# Editing a nanobody against a polyketide cyclase / dehydrase and lipid transport protein

Target, polyketide cyclase / dehydrase and lipid transport protein: MKKISISFELPTVSMPHKIWPYFTDFSLRKLWETDLEEFTITGEMKSGVNGLFKLENMPAMKVVLSTVLINRELTERFDIPDIGALFFSHQIIEYSDNKYAIKAVIELEPTVELSNKVCYDFLKNISNDIIDKAFLLKELVEK

Starting nanobody, numbered sequentially: DVQLVESGGGLVQPGGSLRLSCAASESIFRLHAIAWYRQGPGEQRELVAVITVYGLTFYADSVKGRFTISRDNAKNMVYLLMSNLRPEDTAVYYCNRIRATPWGQGTQVTVSS

A model of the two together, with the target as the first chain:
């Protein structure tokens, strides 16, 4: 079973409880994920809940919040027909008191034969937008 | 099996551009990822680019930065815009669903001065 991922961290002095609502509350999330048109879930904010996620100029996509760990991790799973599963994980890392990081992990689990290079090029291409959005998030939570 | 129809090939000079078209039935277009493949003289068929139903794209290393795959939802069309063409891009180009048979007739692209 093949898993290909890319990740990055942005250090922050902001507290996890201040950052967390920016992952889960649509109005706050839209402030840094500016092309977001819809992010709704069909139940309580718990691991395994289903939802709908829509970006500008893209079809609405079914999402599963595969991991919901309050103040620590929100991982979003998208099943891409004929390709596999794509995961976006938003994490808050604690190194020590008042030393935290916002971490993003993007992971592809293909169910078709794609070379590692093709997979990494895909992840690289979508990571530019994710990095830009993470810088906006850092600015918002540090104000 | 429902066929996908390729068109738009031709003779072009090195450095030139062509746009290939793939006409798909509504059911294929709405439900399946569509890929372009190519087969050069004496070579095996190779994947060139893929576009998913969500518009996510994947490219072979040999064409990255020069080719763009796109979809037109109103016309049920998938396109391959080929720019900065090289003699090595000479091939019959095919579109199909991933892991699907049969293959269409393809469309010939020839890059020559």
């Amino acid at each position: 079973m093949k898993k290909i991922s890319i990740s990055f961290e942005l250090p922050t002095v902001s507290m996890p409880h201040k950052i967390w609502p920016y992952f889960t509350d649509f109005s706050l999330r839209k402030l840094w994920e500016t092309d977001l048109e819809e992010f709704t879930i069909t139940g309580e904010m718990k691991s395994g809940v289903n939802g709908l996620f829509k970006l500008e100029n893209m079809p609405a996509m079914k999402v599963v919040l595969s991991t919901v760990l309050i103040n620590r991790e929100l991982t979003e799973r998208f099943d891409i027909p004929d390709i596999g599963a794509l995961f976006f994980s938003h994490q808050i890392i604690e190194y020590s008191d008042n030393k935290y990081a916002i971490k993003a992990v993007i992971e592809l689990e293909p169910t078709v034969e794609l070379s590692n290079k093709v997979c990494y090029d895909f992840l690289k291409n979508i990571s530019n937008d994710i990095i830009d959005k993470a810088f906006l998030l850092k600015e918002l939570v540090e104000k | 099996d429902v066929q996908l129809v390729e068109s738009g090939g031709g003779l072009v000079q090195p450095g030139g551009s062509l746009r290939l078209s793939c006409a798909a039935s509504e059911s294929i277009f709405r439900l399946h990822a569509i890929a372009w493949y190519r087969q050069g003289p004496g070579e095996q068929r190779e994947l060139v680019a893929v576009i998913t139903v969500y518009g996510l794209t994947f490219y072979a290393d040999s064409v990255k930065g020069r080719f763009t795959i796109s979809r037109d939802n109103a016309k049920n069309m998938v396109y391959l815009l080929m720019s900065n063409l090289r003699p090595e891009d000479t091939a019959v180009y095919y579109c199909n669903r991933i892991r699907a048979t049969p293959w269409g007739q393809g469309t010939q692209v020839t890059v020559s001065s």

All structures and binding effects here are computed estimates, untested by experiment.

Round 1. L56D/I98G edited CDR2 Leu56, which lay against the target's Ile80 and Phe122, and CDR3 Ile98, which met target Val112. The variant was predicted to be a far weaker hit than the starting design, which remained the current lead. No reliable complex emerged. A carboxylate among nonpolar residues was probably costly, though losing the isoleucine may also have mattered.

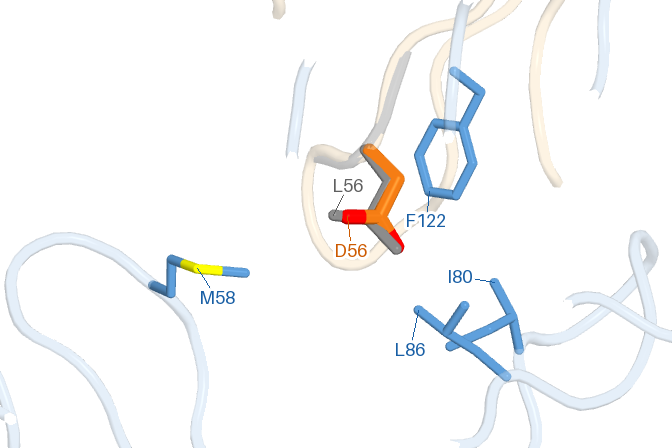
L56D overlaid on the earlier pose near target Ile80 and Phe122, with the old side chain gray, the new one orange and target residues blue. Here and below, any dashes link polar atoms that lie close in one sampled model; a bond that most other predictions lack is treated as absent in the text.

Round 2. G55L added a side chain at a CDR2 position with no steady target contact. It produced a predicted gain in binding and became the current lead. Leu55 rested on the target's Met58 and Pro59, while binder Tyr54 let go of Pro59. Covering this nonpolar loop likely supplied the gain.

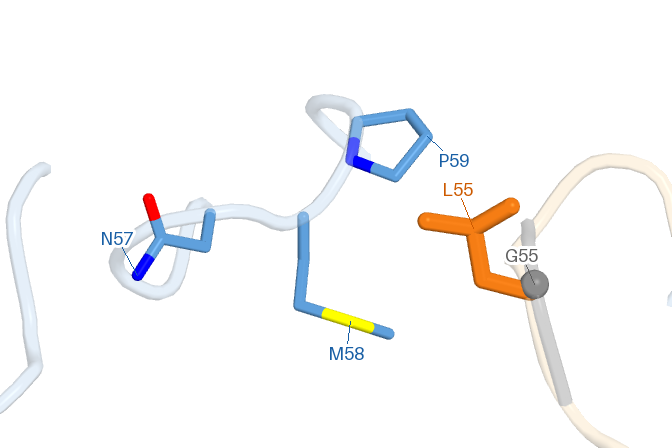
G55L beside target Asn57, Met58 and Pro59.

Round 3. L55Y/T57Y replaced that leucine and Thr57, which only grazed the target's Phe122. Much weaker binding was computed, and the pair was dropped. The variant had no dependable pose; the added rings may have been hard to accommodate, but neither edit was tested alone.

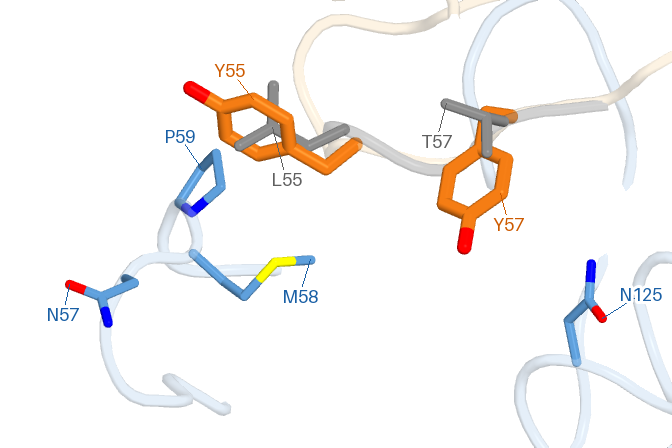
L55Y/T57Y overlaid on the earlier pose near target Met58, Pro59 and Asn125.

Round 4. T52S/L55F/R99N/A100R changed Thr52, which sat against the target's Ile80 and Ile83, Leu55 on the Met58 loop, and CDR3 Arg99 and Ala100, which had no steady partners. The set was expected to strengthen binding and became the current lead. Ser52 only brushed the isoleucines, Phe55 kept Pro59, and Asn99 and Arg100 made no lasting contact. These contacts did not explain the gain.

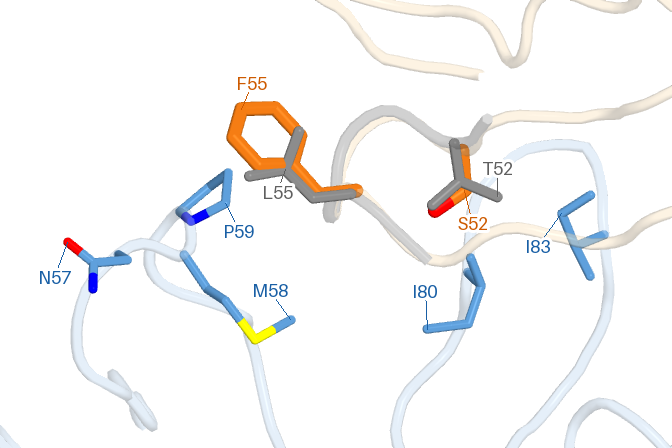
L55F and T52S with target Met58, Pro59, Ile80 and Ile83.

Round 5. S52T/F55G restored the starting residues in place of Ser52, lightly touching target Ile80 and Ile83, and Phe55, on target Pro59. With these edits the target was predicted to be held more weakly, so they were set aside. Thr52 regained the isoleucines, but Gly55 lost the loop. Given round 2, the missing side chain at 55 was the likelier cause.

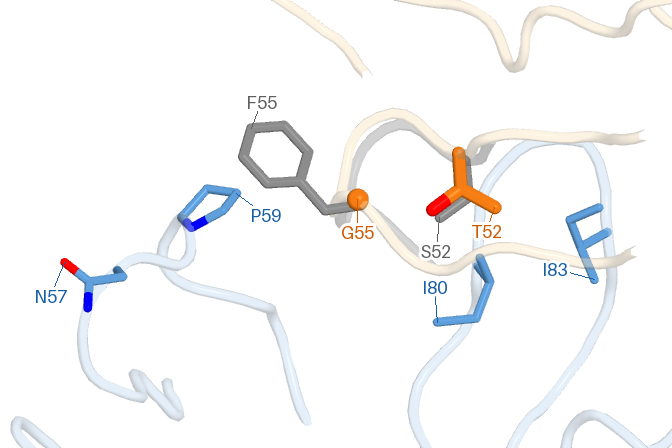
S52T/F55G near target Pro59, Ile80 and Ile83.

Round 6. T57K put a long, positive side chain in place of the threonine skimming target Phe122. The variant was modelled as a hit comparable to the current lead, which stayed. Lys57 made the same faint contact, suggesting that it pointed mostly into solvent.

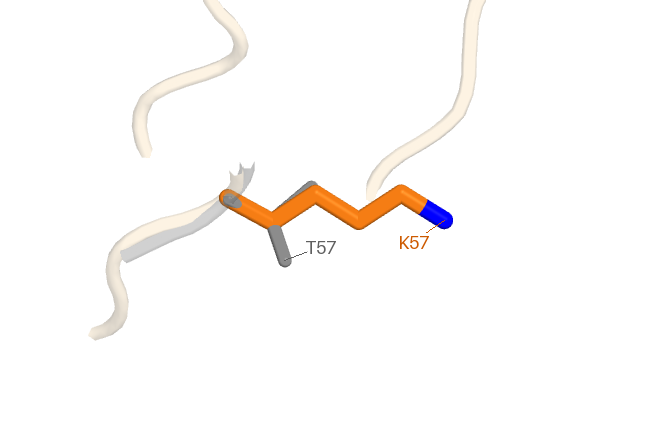
T57K, with no target residue close enough to draw.

Round 7. L31K altered CDR1 Leu31, at the fringe of the target's Pro81 and Asp82. It produced essentially no net change in predicted binding and was not kept. Lys31 remained just as peripheral and formed no salt bridge with Asp82, so its charge apparently earned nothing.

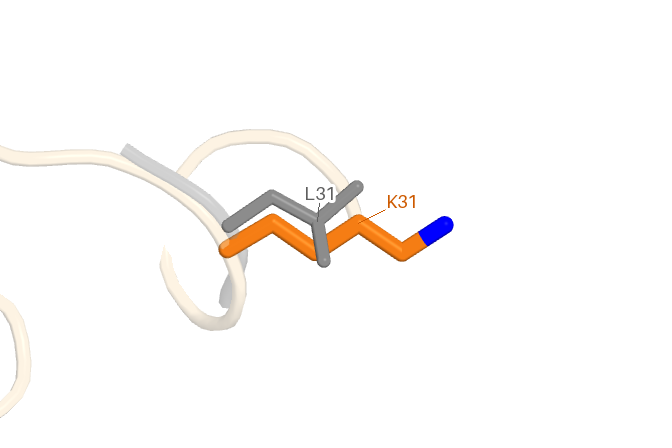
L31K, shown without target residues because none lies near enough.

Round 8. S52N/T57Y replaced Ser52, just within reach of target Ile80 and Ile83, and Thr57, at the edge of target Phe122. Computed binding was far weaker, and the current lead stood. The binder could not be placed reliably. T57Y was shared with round 3, making it a suspect, although asparagine's polar amide may also have suited the isoleucines poorly.

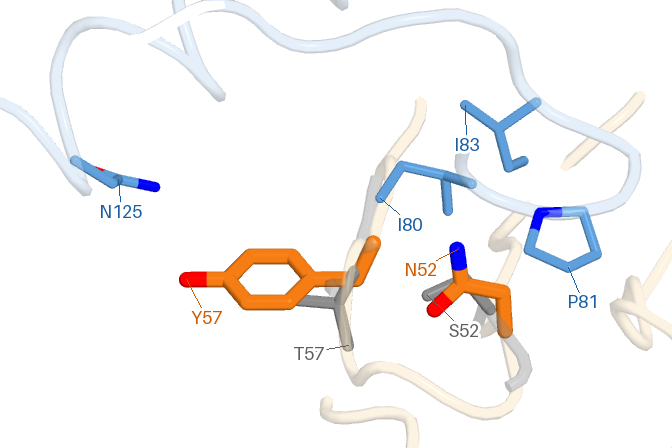
S52N/T57Y overlaid on the earlier pose near target Ile80, Ile83 and Asn125.

Round 9. F55W/L56E exchanged Phe55, on the target's Pro59, and Leu56, against its Ile80 and Phe122. The pair was expected to weaken binding sharply and was discarded. No trustworthy pose was found. As in round 1, an acid at 56 plausibly clashed with its oily surroundings, though tryptophan's bulk could have contributed.

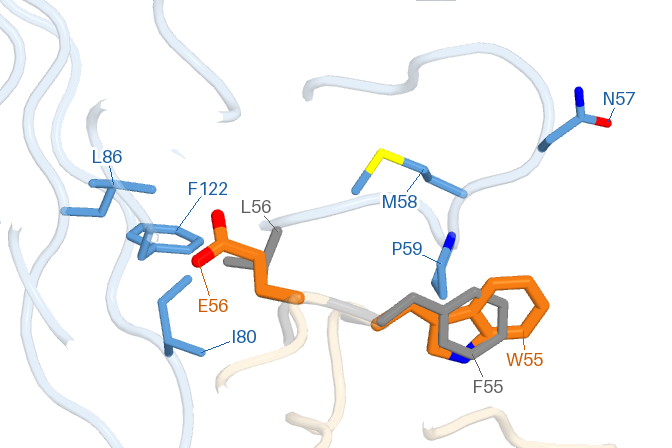
F55W/L56E overlaid on the earlier pose near target Pro59, Ile80 and Phe122.

Round 10. F58V shrank CDR2 Phe58, which nestled among the target's Ile83, Leu114, Val118 and Phe122. The predicted hold on the target became much weaker, and phenylalanine was retained. Val58 touched Asp121 and Phe122 instead. Binder Leu47 and Val50 picked up target Val118 and Phe122, but Leu56 lost target Ile80. Valine was probably too small to fill the hydrophobic patch that the ring had covered.

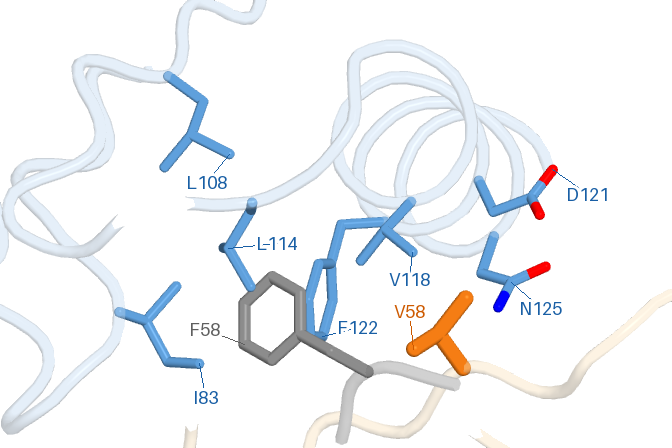
F58V among target Ile83, Leu114, Val118, Asp121 and Phe122.

Round 11. Y54I/L56H/Y59P/I98Y changed Tyr54 (on target Met61, Ile80 and Pro81), Leu56 (on target Ile80 and Phe122), Tyr59 (grazing target Val118) and Ile98 (on target Val112). This variant was predicted to be a far weaker hit and was abandoned. Without a credible complex, no edit could be singled out. Several nonpolar contacts were altered at once, and proline may have distorted the binder's backbone.

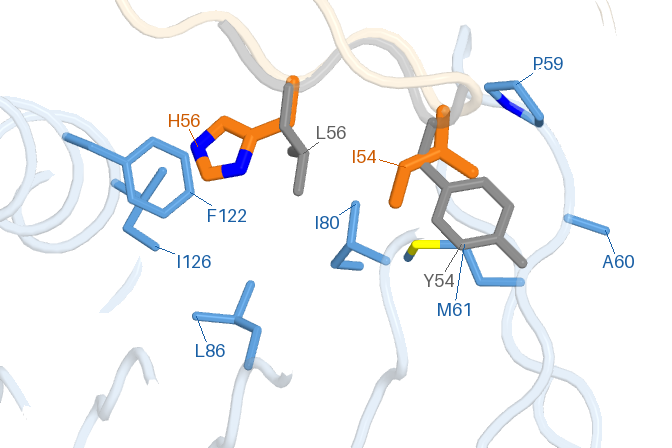
Y54I and L56H overlaid on the earlier pose near target Met61, Ile80 and Phe122.

Round 12. Y54W enlarged the ring lying against the target's Met61, Ile80 and Pro81. It produced a large loss in predicted binding, so Tyr54 stayed. Trp54 kept those partners and added Pro59, Phe78 and Asp79, so the contacts alone did not account for the loss. The larger indole may have fitted awkwardly: touching more residues need not mean fitting better.

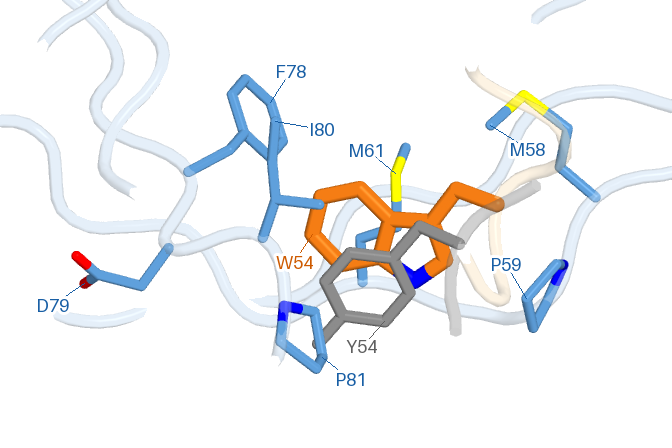
Y54W with target Pro59, Met61, Phe78, Ile80 and Pro81.

Round 13. L31I/A33R/Y54A/T57S edited the peripheral Leu31 and Thr57, Tyr54 on its Met61 patch, and Ala33, which touched target Asp82 and hydrogen-bonded to it through the backbone. Far weaker binding was computed, and none was kept. The pose was too uncertain to interpret. Removing the tyrosine ring or crowding Asp82 with arginine seemed likelier causes than the conservative edits.

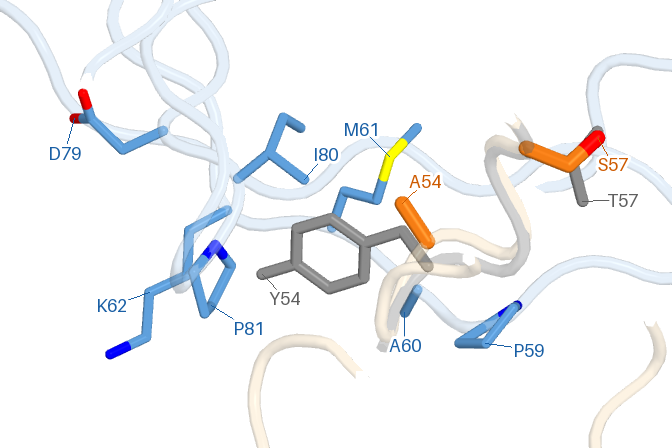
Y54A and T57S overlaid on the earlier pose near target Met61, Ile80 and Pro81.

Round 14. F55L/Y59T replaced Phe55, on target Pro59, and Tyr59, in slight contact with target Val118. The pair was expected to strengthen binding and became the current lead. The pose shifted: Leu55 met the target's Met58 and Phe88, and Thr59 brushed its Asp121. Binder His32, Val50 and Ser52 settled against target Asp82, Phe122 and Ile83, respectively, while Tyr54 left Pro81 and Leu56 left Ile80. A deeper seat for leucine may have helped, but the two edits could not be separated.

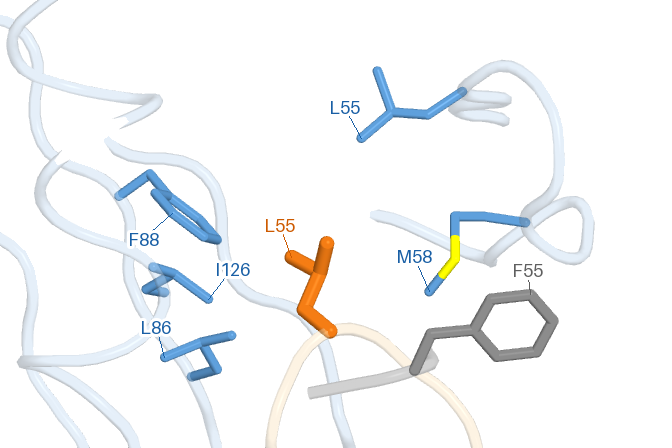
F55L near target Met58, Leu86 and Phe88, with the old binder overlaid on the new pose.

Round 15. S52T/L55G/T57P/I98L changed Ser52 (on target Ile83), Leu55 (on target Met58 and Phe88), Thr57 (now hydrogen-bonded through its backbone to target Asn125) and Ile98 (now on target Leu114). The target was predicted to be held far more weakly, and the current lead remained. The pose moved again, with Thr52 meeting Ile80 and Ile83 and Leu98 meeting Val112. Gly55 had no steady partner, and Pro57, which has no backbone NH, lost the hydrogen bond. Both losses plausibly contributed.

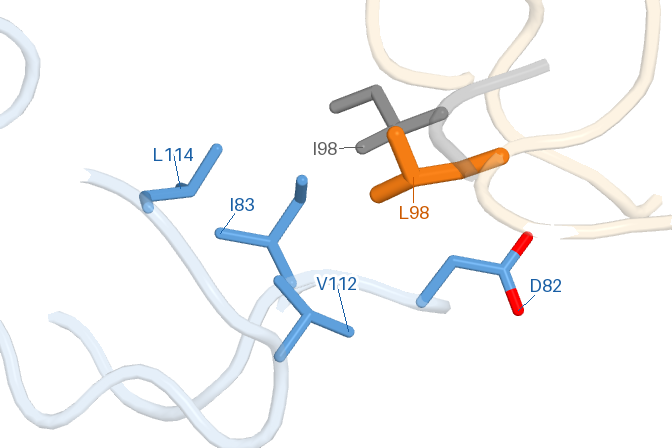
I98L beside target Asp82, Ile83, Val112 and Leu114.

Round 16. Y54P/F58R/R97K/I98V replaced Tyr54 (on target Met58, Pro59, Met61, Phe78 and Ile80), Phe58 (on target Val118, Asp121 and Phe122), Arg97 (salt-bridged to target Asp82) and Ile98 (on target Leu114). The variant was modelled as a far weaker hit and was not adopted. It gave no reliable pose. Losing both aromatic anchors was the likeliest reason, consistent with their sensitivity in rounds 10 and 12.

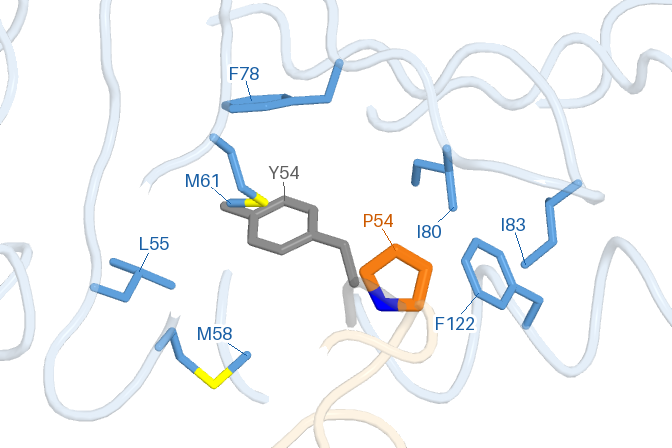
Y54P near target Met58, Met61, Phe78 and Ile80.

The best design came from round 14 and carried T52S/G55L/Y59T/R99N/A100R. Its interface was confidently modelled, and its predicted binding was far better than at the start.

Final nanobody: DVQLVESGGGLVQPGGSLRLSCAASESIFRLHAIAWYRQGPGEQRELVAVISVYLLTFTADSVKGRFTISRDNAKNMVYLLMSNLRPEDTAVYYCNRINRTPWGQGTQVTVSS

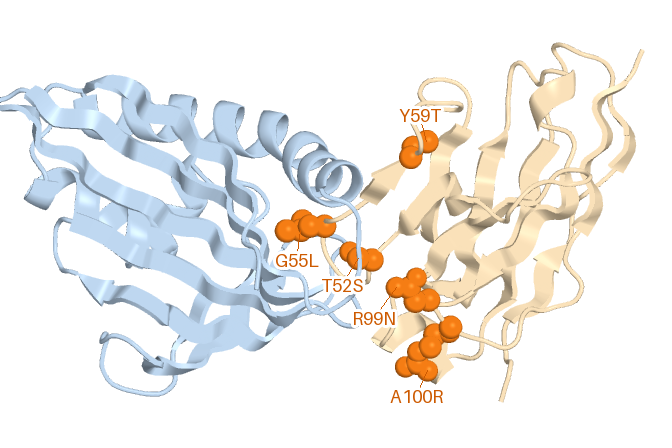
The final complex, with the target pale blue, the binder pale orange and side chains differing from the start as orange spheres.

For this target, the predictions favored a largely hydrophobic CDR2. Tyr54 covered the target patch around Met61, Phe78 and Ile80, Leu55 reached Met58 and Phe88, Leu56 lay on Leu86 and Phe122, and Phe58 rested on the helix bearing Val118 and Phe122. Nearby, the small Ser52 met target Ile83, and Ile98 met target Leu114. Polar contacts bordered this core, though none was tested in isolation: binder His32, Ala33 and Arg97 engaged target Asp82, the Thr57 backbone bonded to target Asn125, Asn99 bonded to the backbone of target Glu113, and framework Asp61 and Lys64 paired with target Lys117 and Asp121.

The predictions argued against tryptophan at binder position 54, glycine at 55 and valine at 58. Acids at 56 and tyrosine or proline at 57 were also disfavored, though only in combination with other edits. Lysine at 31 or 57 was tolerated but brought no predicted benefit.